The starting design is an antibody Fv directed at the bacterial addiction module toxin RelE.

Starting design: VH: QVQLVESGAEVKKPGSSVKVSCKASGGTFSMYALSWVRQAPGRGLEWMGRFIPRYGTANYAQNFPGRVTITADKSTSTVYMELRSLTSDDTAVYYCARISIPFVLGVWGQGTMVTVSS VL: AIRMTQSPSTLSASVGDRVTITCRASQTIDNYLAWYQQKPGKAPKLLIYDSSKLHSGVPSRFSGSGSGTEFTLTISSLQPDDFATYYCQQLDDDDEFTFGQGTRLEIK

Target: MKLIFDPRAEKFLDKIRDKERTKVFEYILLFEEYGFELDNRYLKKVTKNIWELRPKNIRLFFIKRATNYLIVHAMYKKSQKITKKTLKLLEKRIKSYL

Structure prediction before any mutation:
């Protein structure tokens, strides 16, 4: 299984610190190796179709698409719970791929 | 079946540099993340940094400000650690290790002795 | 960086003894802790990950516990092969993955 990036999520990764980007990539390797066997420290379900990887203070939201997984959005964690604003953004971006 | 084989022992003069290699086999190199760890004679383990060959990204320990560079050659599945501005305090065995689930060092190279003496 | 402190620095025990080594973190690391065994002249070997999970091929006499800032490695019935130095390592800090200073286990 492989995670690929929406261009806007990739642009976020270009702006973060090197240490943060390395942690993000480690989590991507973890998911590609272990998939949904990862526990809540690494991987959490957001909705029926949306998952998040949790590298420290960064969140990577992804969906399944064909044989791959697509990271539709990346952001710094803003609060303990995902906001309605973020959910609306995710839904809008996912629509553009369906 | 992942194996890490390091380069041979080296003797260096103060002020010079050393570059230790770590050749990986038995797995998919693009899935590797690696750390370098050193150990001075009779002393404990010291984490030096980590590197992800697929993405070309590294983090380095603060105790080595500007002195360590980790690189890779994908065509030979080899990772390199270069330590510059050597002093006698850098005399140590240098290990490469593969980061496994969850970020622990599950596979280790045999170690490379680097001796820094005048 | 997160400082890891092990105790004791050296431990002498007899075959068959129950042995406990502790590791203390300068701040919470949840359960992001590993234990390694190192014999003279050899690379370290992973024993325990996630504070308490036994790595494949490690004898069941080894166990780990703890979370937050205090962690233990226990050997329930010491064997001659267990003479070694043991290290904990924290894996929570983005900046570096520091080791404890080590505990040398000597068999009487």
């Amino acid at each position: 299984m492989k995670l690929i990036f929406d261009p806007r999520a990739e642009k976020f990764l270009d702006k973060i610190r090197d240490k943060e980007r390395t942690k993000v990539f480690e989590y991507i390797l973890l998911f590609e190796e272990y998939g949904f066997e990862l526990d809540n420290r690494y991987l959490k379900k957001v909705t029926k179709n949306i998952w998040e990887l949790r590298p420290k203070n960064i969140r990577l939201f992804f969906i399944k698409r064909a044989t791959n997984y697509l990271i539709v959005h990346a952001m710094y964690k803003k609060s303990q719970k995902i906001t309605k604003k973020t959910l609306k953004l995710l839904e809008k971006r996912i629509k553009s791929y369906l | 079946q992942v194996q890490l084989v390091e380069s041979g022992a080296e003797v260096k003069k103060p002020g010079s540099s050393v570059k230790v290699s770590c050749k990986a086999s038995g797995g998919t190199f693009s899935m590797y993340a690696l750390s370098w760890v050193r150990q001075a004679p009779g002393r404990g383990l010291e984490w030096m940094g980590r590197f992800i060959p697929r993405y070309g990204t590294a983090n380095y320990a603060q105790n080595f400000p500007g002195r360590v560079t980790i690189t890779a050659d994908k065509s030979t599945s080899t990772v390199y650690m270069e330590l510059r501005s050597l002093t006698s305090d850098d005399t140590a065995v240098y290990y490469c290790a593969r980061i496994s689930i969850p970020f622990v060092l599950g596979v280790w190279g045999q170690g490379t002795m680097v001796t820094v003496s005048s | 960086a997160i400082r890891m402190t092990q105790s004791p620095s050296t431990l002498s025990a007899s075959v068959g003894d129950r042995v406990t080594i502790t590791c203390r973190a300068s701040q919470t690391i949840d359960n992001y802790l590993a234990w390694y065994q190192q014999k003279p002249g050899k690379a370290p070997k992973l024993l325990i990950y996630d504070s308490s999970k036994l790595h494949s091929g490690v004898p069941s006499r080894f166990s780990g516990s703890g979370s937050g800032t205090e962690f233990t490695l226990t050997i329930s019935s010491l064997q001659p092969d267990d003479f070694a130095t043991y290290y904990c390592q924290q894996l929570d800090d983005d900046d570096e993955f520091t080791f404890g200073q080590g505990t040398r286990l000597e068999i009487k």

HC and LC mark the antibody's heavy and light chains, and numbering is sequential along each chain. All structures and binding effects here are computed rather than measured.

The heavy chain lies along a target helix, with HC Ile52, Tyr55 and Thr57 around target Phe25 and HC Phe103 against target Tyr27 and Leu30. HC Arg50 and Arg54 form salt bridges with target Glu26 and Glu32, respectively. Light-chain aspartates pair with target Lys19, Arg41 and Lys56.

## Trial 1

What happens when HC Thr57→Leu is combined with LC Asp95→Glu?

Prediction: The pair is harmless in silico but brings no gain, so the start remains the running best. HC Leu57 keeps the contact with target Phe25 and reaches Arg21. LC Glu95 still touches target Lys19 but loses the salt bridge. These effects may cancel, or both may be small.

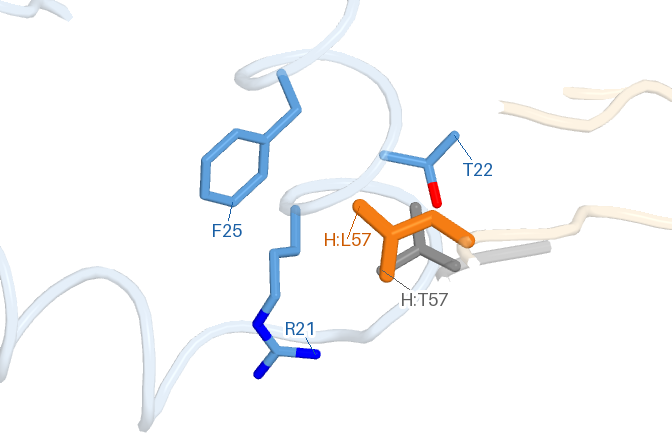
HC Thr57→Leu beside target Arg21, Thr22 and Phe25, with the old side chain gray, the new one orange and target residues blue. In every panel, a dashed line is a polar contact in that particular model; some don't hold up in repeat predictions, and the text doesn't count them.

## Trial 2

How does HC Arg54→Ile, in CDR-H2, fare?

Prediction: It underperforms by a wide margin in silico and is dropped. Arginine forms a salt bridge with target Glu32, which isoleucine cannot do. That loss is a plausible cause, though the variant's placement is too uncertain to confirm it.

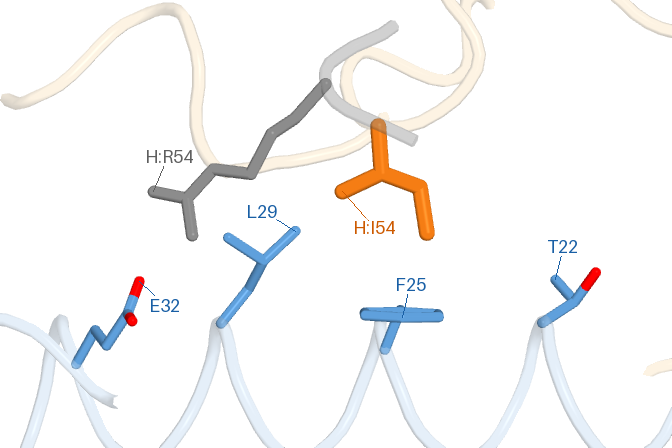
HC Arg54→Ile with target Thr22, Phe25, Leu29 and Glu32.

## Trial 3

What do HC Met31→Arg and LC Tyr32→Arg do together?

Prediction: They outperform the start in silico, and both enter the running best. HC Met31 rests against target Leu29 and Glu32, which the arginine only grazes. LC Arg32 lies against target Arg41 as the tyrosine does, but brings like charges together. These contacts do not explain the gain, and neither edit can be credited alone.

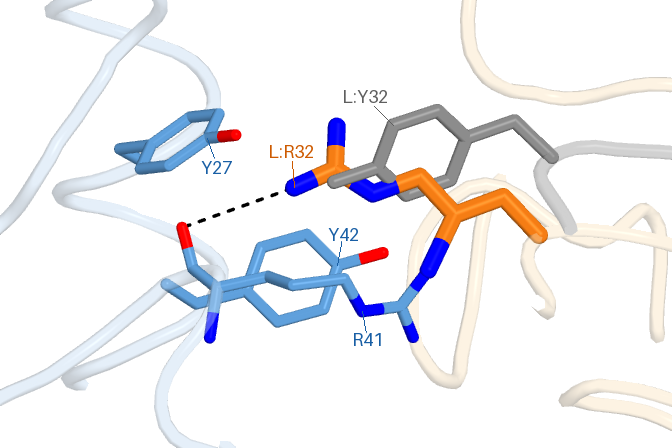
LC Tyr32→Arg with target Tyr27, Arg41 and Tyr42.

## Trial 4

What is the effect of HC Ile52→Ser, in CDR-H2?

Prediction: The edit is predicted to be harmful and is not kept. Isoleucine sits against target Phe25 and Glu26, while the serine variant cannot be placed reliably. A small polar side chain probably covers this part of the helix poorly.

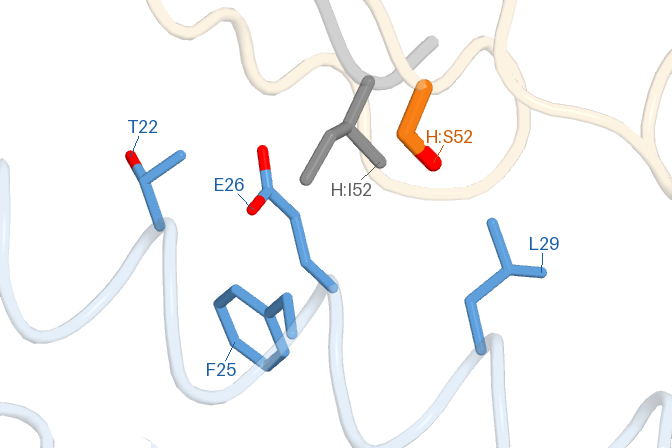
HC Ile52→Ser with target Thr22, Phe25, Glu26 and Leu29.

## Trial 5

How does the design respond to HC Phe103→Thr, in CDR-H3?

Prediction: It underperforms in silico, so phenylalanine stays. The ring spans target Glu26, Tyr27, Leu30 and Tyr42. Threonine's contacts are uncertain, but it is likely too small to fill this largely aromatic and nonpolar patch.

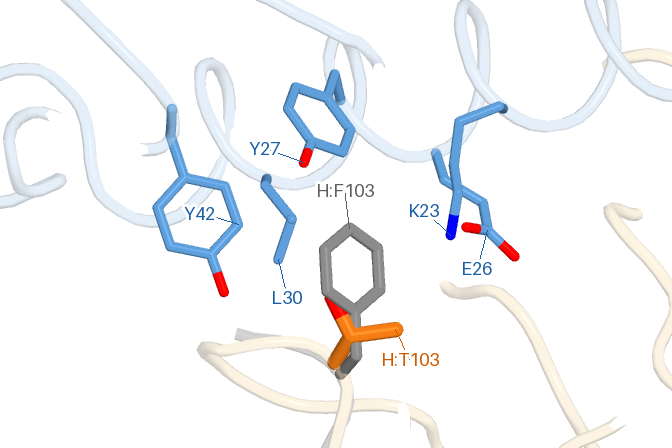
HC Phe103→Thr with target Glu26, Tyr27, Leu30 and Tyr42.

## Trial 6

What follows from HC Ser100→Gly, in the same loop?

Prediction: The edit is predicted to be harmless, without improving on the running best, and is set aside. Serine only brushes target Tyr34, and glycine makes no lasting contact. HC Ile101 gains a contact with target Leu30, to no net benefit. The serine side chain seems to contribute little.

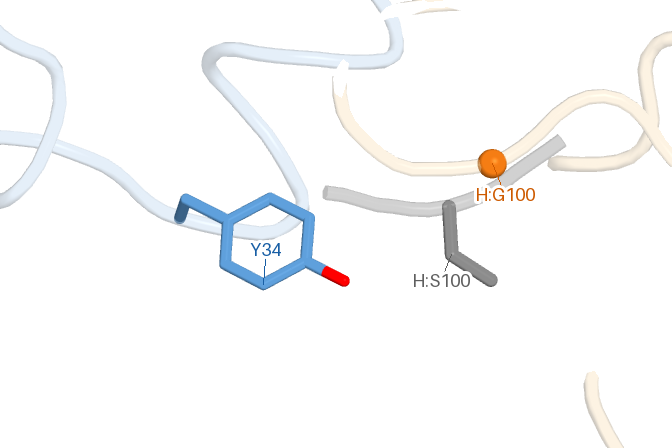
HC Ser100→Gly with target Tyr34.

## Trial 7

How does LC Phe97→Asp, in CDR-L3, compare with the running best?

Prediction: It performs about equally in silico and is not adopted. Phenylalanine makes only glancing contact with target Lys23, and aspartate finds no steady partner. This ring probably lies too far to the edge of the interface to matter much.

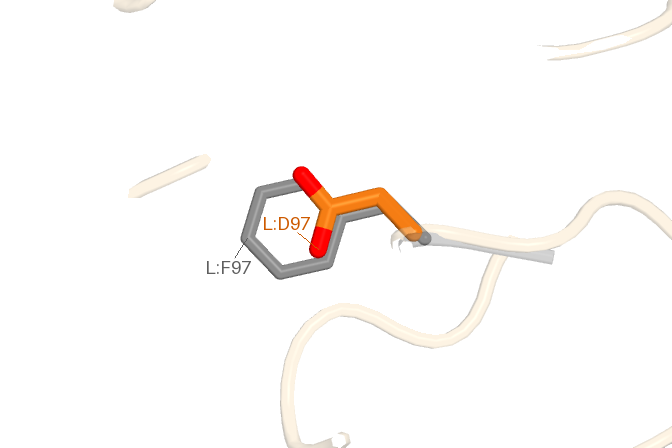
LC Phe97→Asp, with the old binder overlaid on the new pose and no target residue near enough to draw.

## Trial 8

What comes of pairing HC Arg50→Tyr with HC Ile52→Thr?

Prediction: The pair is predicted to be very harmful, and both edits are discarded. HC Arg50 forms a salt bridge with target Glu26, despite nearby Lys23, and HC Ile52 covers target Phe25 and Glu26. Neither replacement can be located with confidence. Lost charge pairing, lost nonpolar surface or both could be responsible.

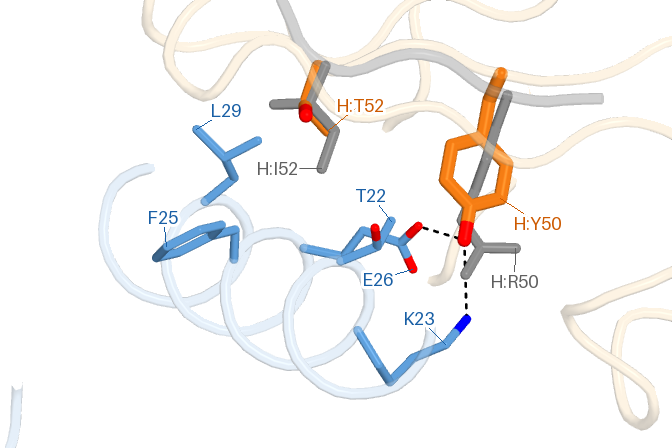
HC Arg50→Tyr and HC Ile52→Thr with target Lys23, Phe25, Glu26 and Leu29.

## Trial 9

What does HC Ile52→Leu do?

Prediction: It is predicted to be helpful and joins the running best. Leucine keeps the contacts with target Phe25 and Glu26 and adds Thr22. Elsewhere, HC Arg54 meets target Leu29, and LC Asp94 gains a salt bridge with target Lys56. Taken with the serine result, this suggests a site that favors nonpolar bulk and fits leucine's branching better.

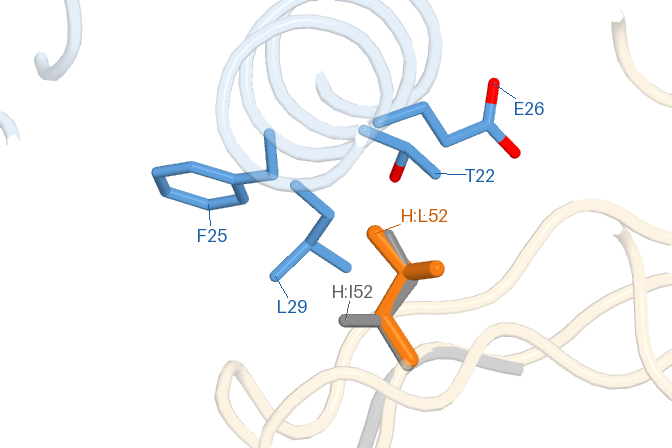
HC Ile52→Leu with target Thr22, Phe25, Glu26 and Leu29.

## Trial 10

How do HC Pro102→Val and LC Asp94→Tyr fare together?

Prediction: They underperform heavily in silico, and neither is kept. Valine contacts target Tyr42, as proline does. Tyrosine lies against target Lys23 and Lys56 but gives up the aspartate's salt bridges to both. Losing those bridges is a likely cause, although the valine may contribute.

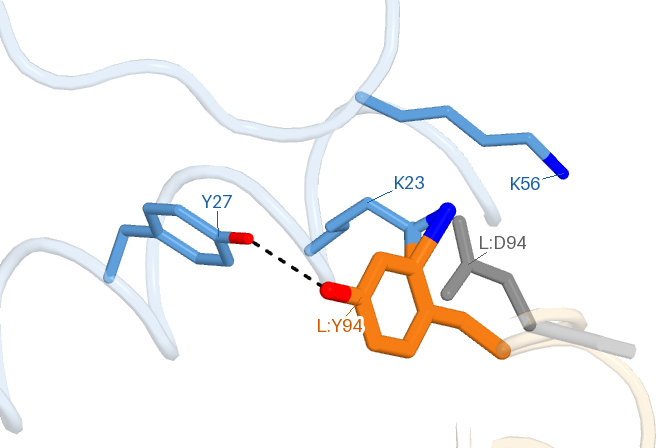
LC Asp94→Tyr with target Lys23, Tyr27 and Lys56.

## Trial 11

What results from the charge reversal LC Asp50→Lys, in CDR-L2?

Prediction: It is predicted to be harmless but no better, so aspartate stays. Aspartate pairs with target Arg41 while sitting near the like charge of Asp39, whereas lysine only skims Asp39. Other contacts shift in both directions. Removing an attraction and a repulsion together may leave the balance unchanged.

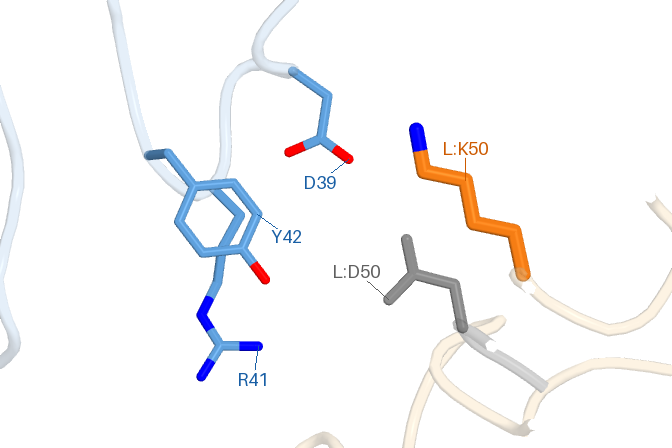
LC Asp50→Lys with target Asp39, Arg41 and Tyr42.

## Trial 12

What happens with HC Asn59→Gln, in CDR-H2?

Prediction: The variant is level with the running best in silico and is not carried forward. Asparagine lightly touches target Lys19 and Thr22, and the longer glutamine settles against Lys19. That closer contact apparently adds little.

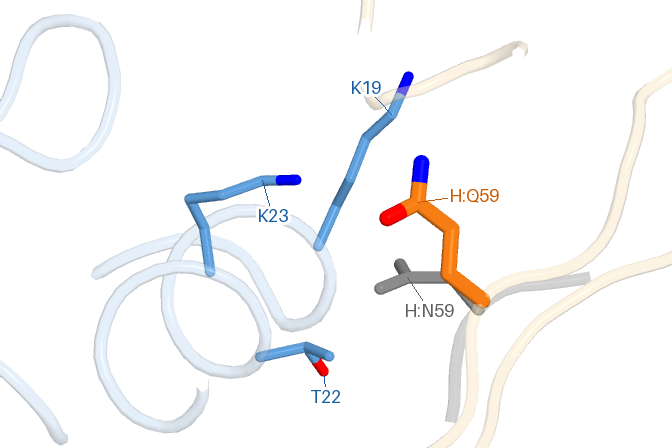
HC Asn59→Gln with target Lys19, Thr22 and Lys23.

## Trial 13

How does HC Ala33→Ile, in CDR-H1, affect the design?

Prediction: The variant greatly outperforms the running best in silico and replaces it. Alanine has no stable contact, whereas isoleucine reaches target Glu26, Leu29 and Leu30. HC Arg31 also meets target Glu33, while HC Thr57 leaves target Phe25. The larger nonpolar side chain probably fills a gap over the helix's leucines.

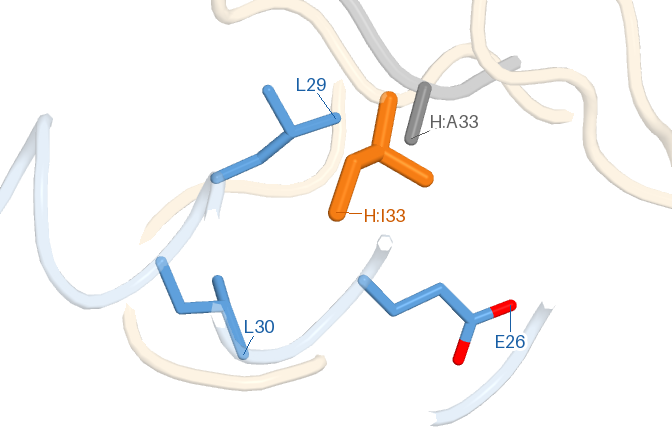
HC Ala33→Ile with target Glu26, Leu29 and Leu30.

## Trial 14

What is the effect of HC Pro102→Ser, in CDR-H3?

Prediction: The edit is predicted to be helpful and is carried forward. Proline presses against target Tyr42, which serine scarcely reaches. However, LC Arg32 now contacts that tyrosine and HC Ile101 gains target Glu37, while HC Arg50 loses its close packing with target Glu26. The benefit may be indirect, with a small, less constrained residue letting the loops resettle.

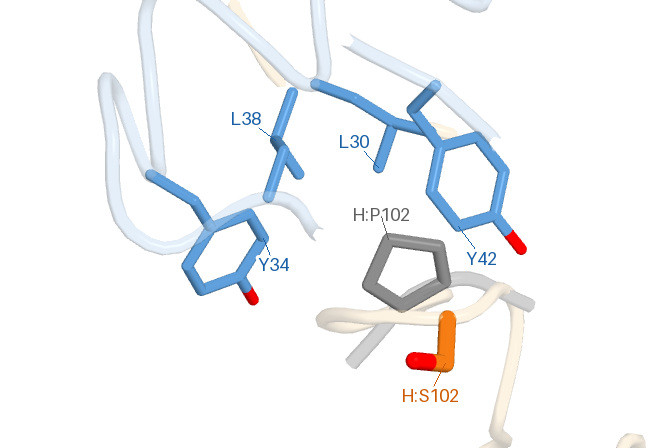
HC Pro102→Ser with target Leu30, Tyr34, Leu38 and Tyr42.

## Trial 15

What do HC Phe103→Pro and LC Asp95→Ala do in combination?

Prediction: They underperform severely in silico, leaving the running best unchanged. Proline loses the ring's contacts with target Glu26, Tyr27 and Leu30 and hardly meets Tyr42. Alanine loses the aspartate's salt bridges to target Lys19 and Lys23. Hydrogen bonds to target Tyr34 and Tyr42 also disappear elsewhere. Trial 5 suggests that the missing ring matters, but the two edits' shares cannot be separated.

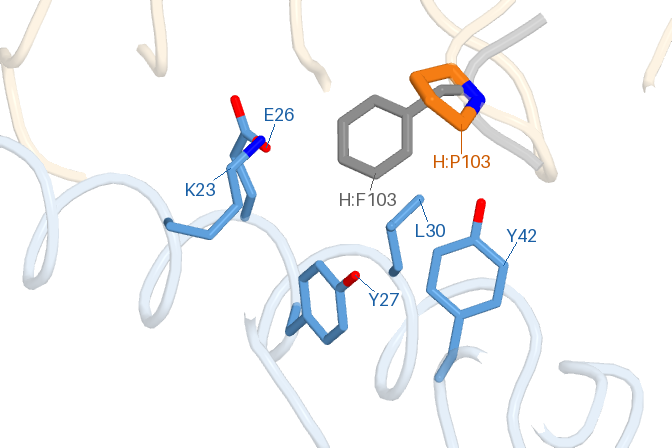
HC Phe103→Pro with target Glu26, Tyr27, Leu30 and Tyr42.

## The overall best

The design from Trial 14 is the overall best. It far outperforms the start in silico, and its interface is predicted with confidence. It carries HC Met31→Arg, HC Ala33→Ile, HC Ile52→Leu, HC Pro102→Ser and LC Tyr32→Arg.

Final design: VH: QVQLVESGAEVKKPGSSVKVSCKASGGTFSRYILSWVRQAPGRGLEWMGRFLPRYGTANYAQNFPGRVTITADKSTSTVYMELRSLTSDDTAVYYCARISISFVLGVWGQGTMVTVSS VL: AIRMTQSPSTLSASVGDRVTITCRASQTIDNRLAWYQQKPGKAPKLLIYDSSKLHSGVPSRFSGSGSGTEFTLTISSLQPDDFATYYCQQLDDDDEFTFGQGTRLEIK

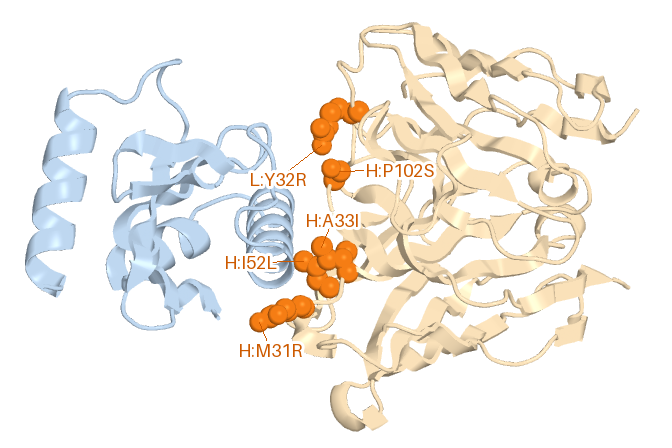
The whole final complex, with the target pale blue, the binder pale orange and side chains that differ from the start as orange spheres.

## What this target wants

The predictions favor nonpolar coverage of the target helix from Phe25 to Leu30, with isoleucine at HC 33, leucine at HC 52 and phenylalanine at HC 103, whose ring also reaches target Tyr42. Beside that ring, serine is preferred to proline at HC 102.

Around this core, they favor complementary charges. HC Arg54 pairs with target Glu32 and HC Arg50 with target Glu26, while LC Asp94 and Asp95 meet target Lys19, Lys23 and Lys56 between them. In the final model, HC Arg31 also pairs with target Glu33, and LC Arg32 with target Asp39. Of these binder residues, only HC Arg54 is tested alone, so the others' roles are less certain.

The predictions argue against small polar residues at HC 52 or HC 103 and against removing the charge at HC 54. More tentatively, they disfavor neutral replacements at HC 50, LC 94 and LC 95. The edits tried at HC 57, HC 59, HC 100, LC 50 and LC 97 make little computed difference.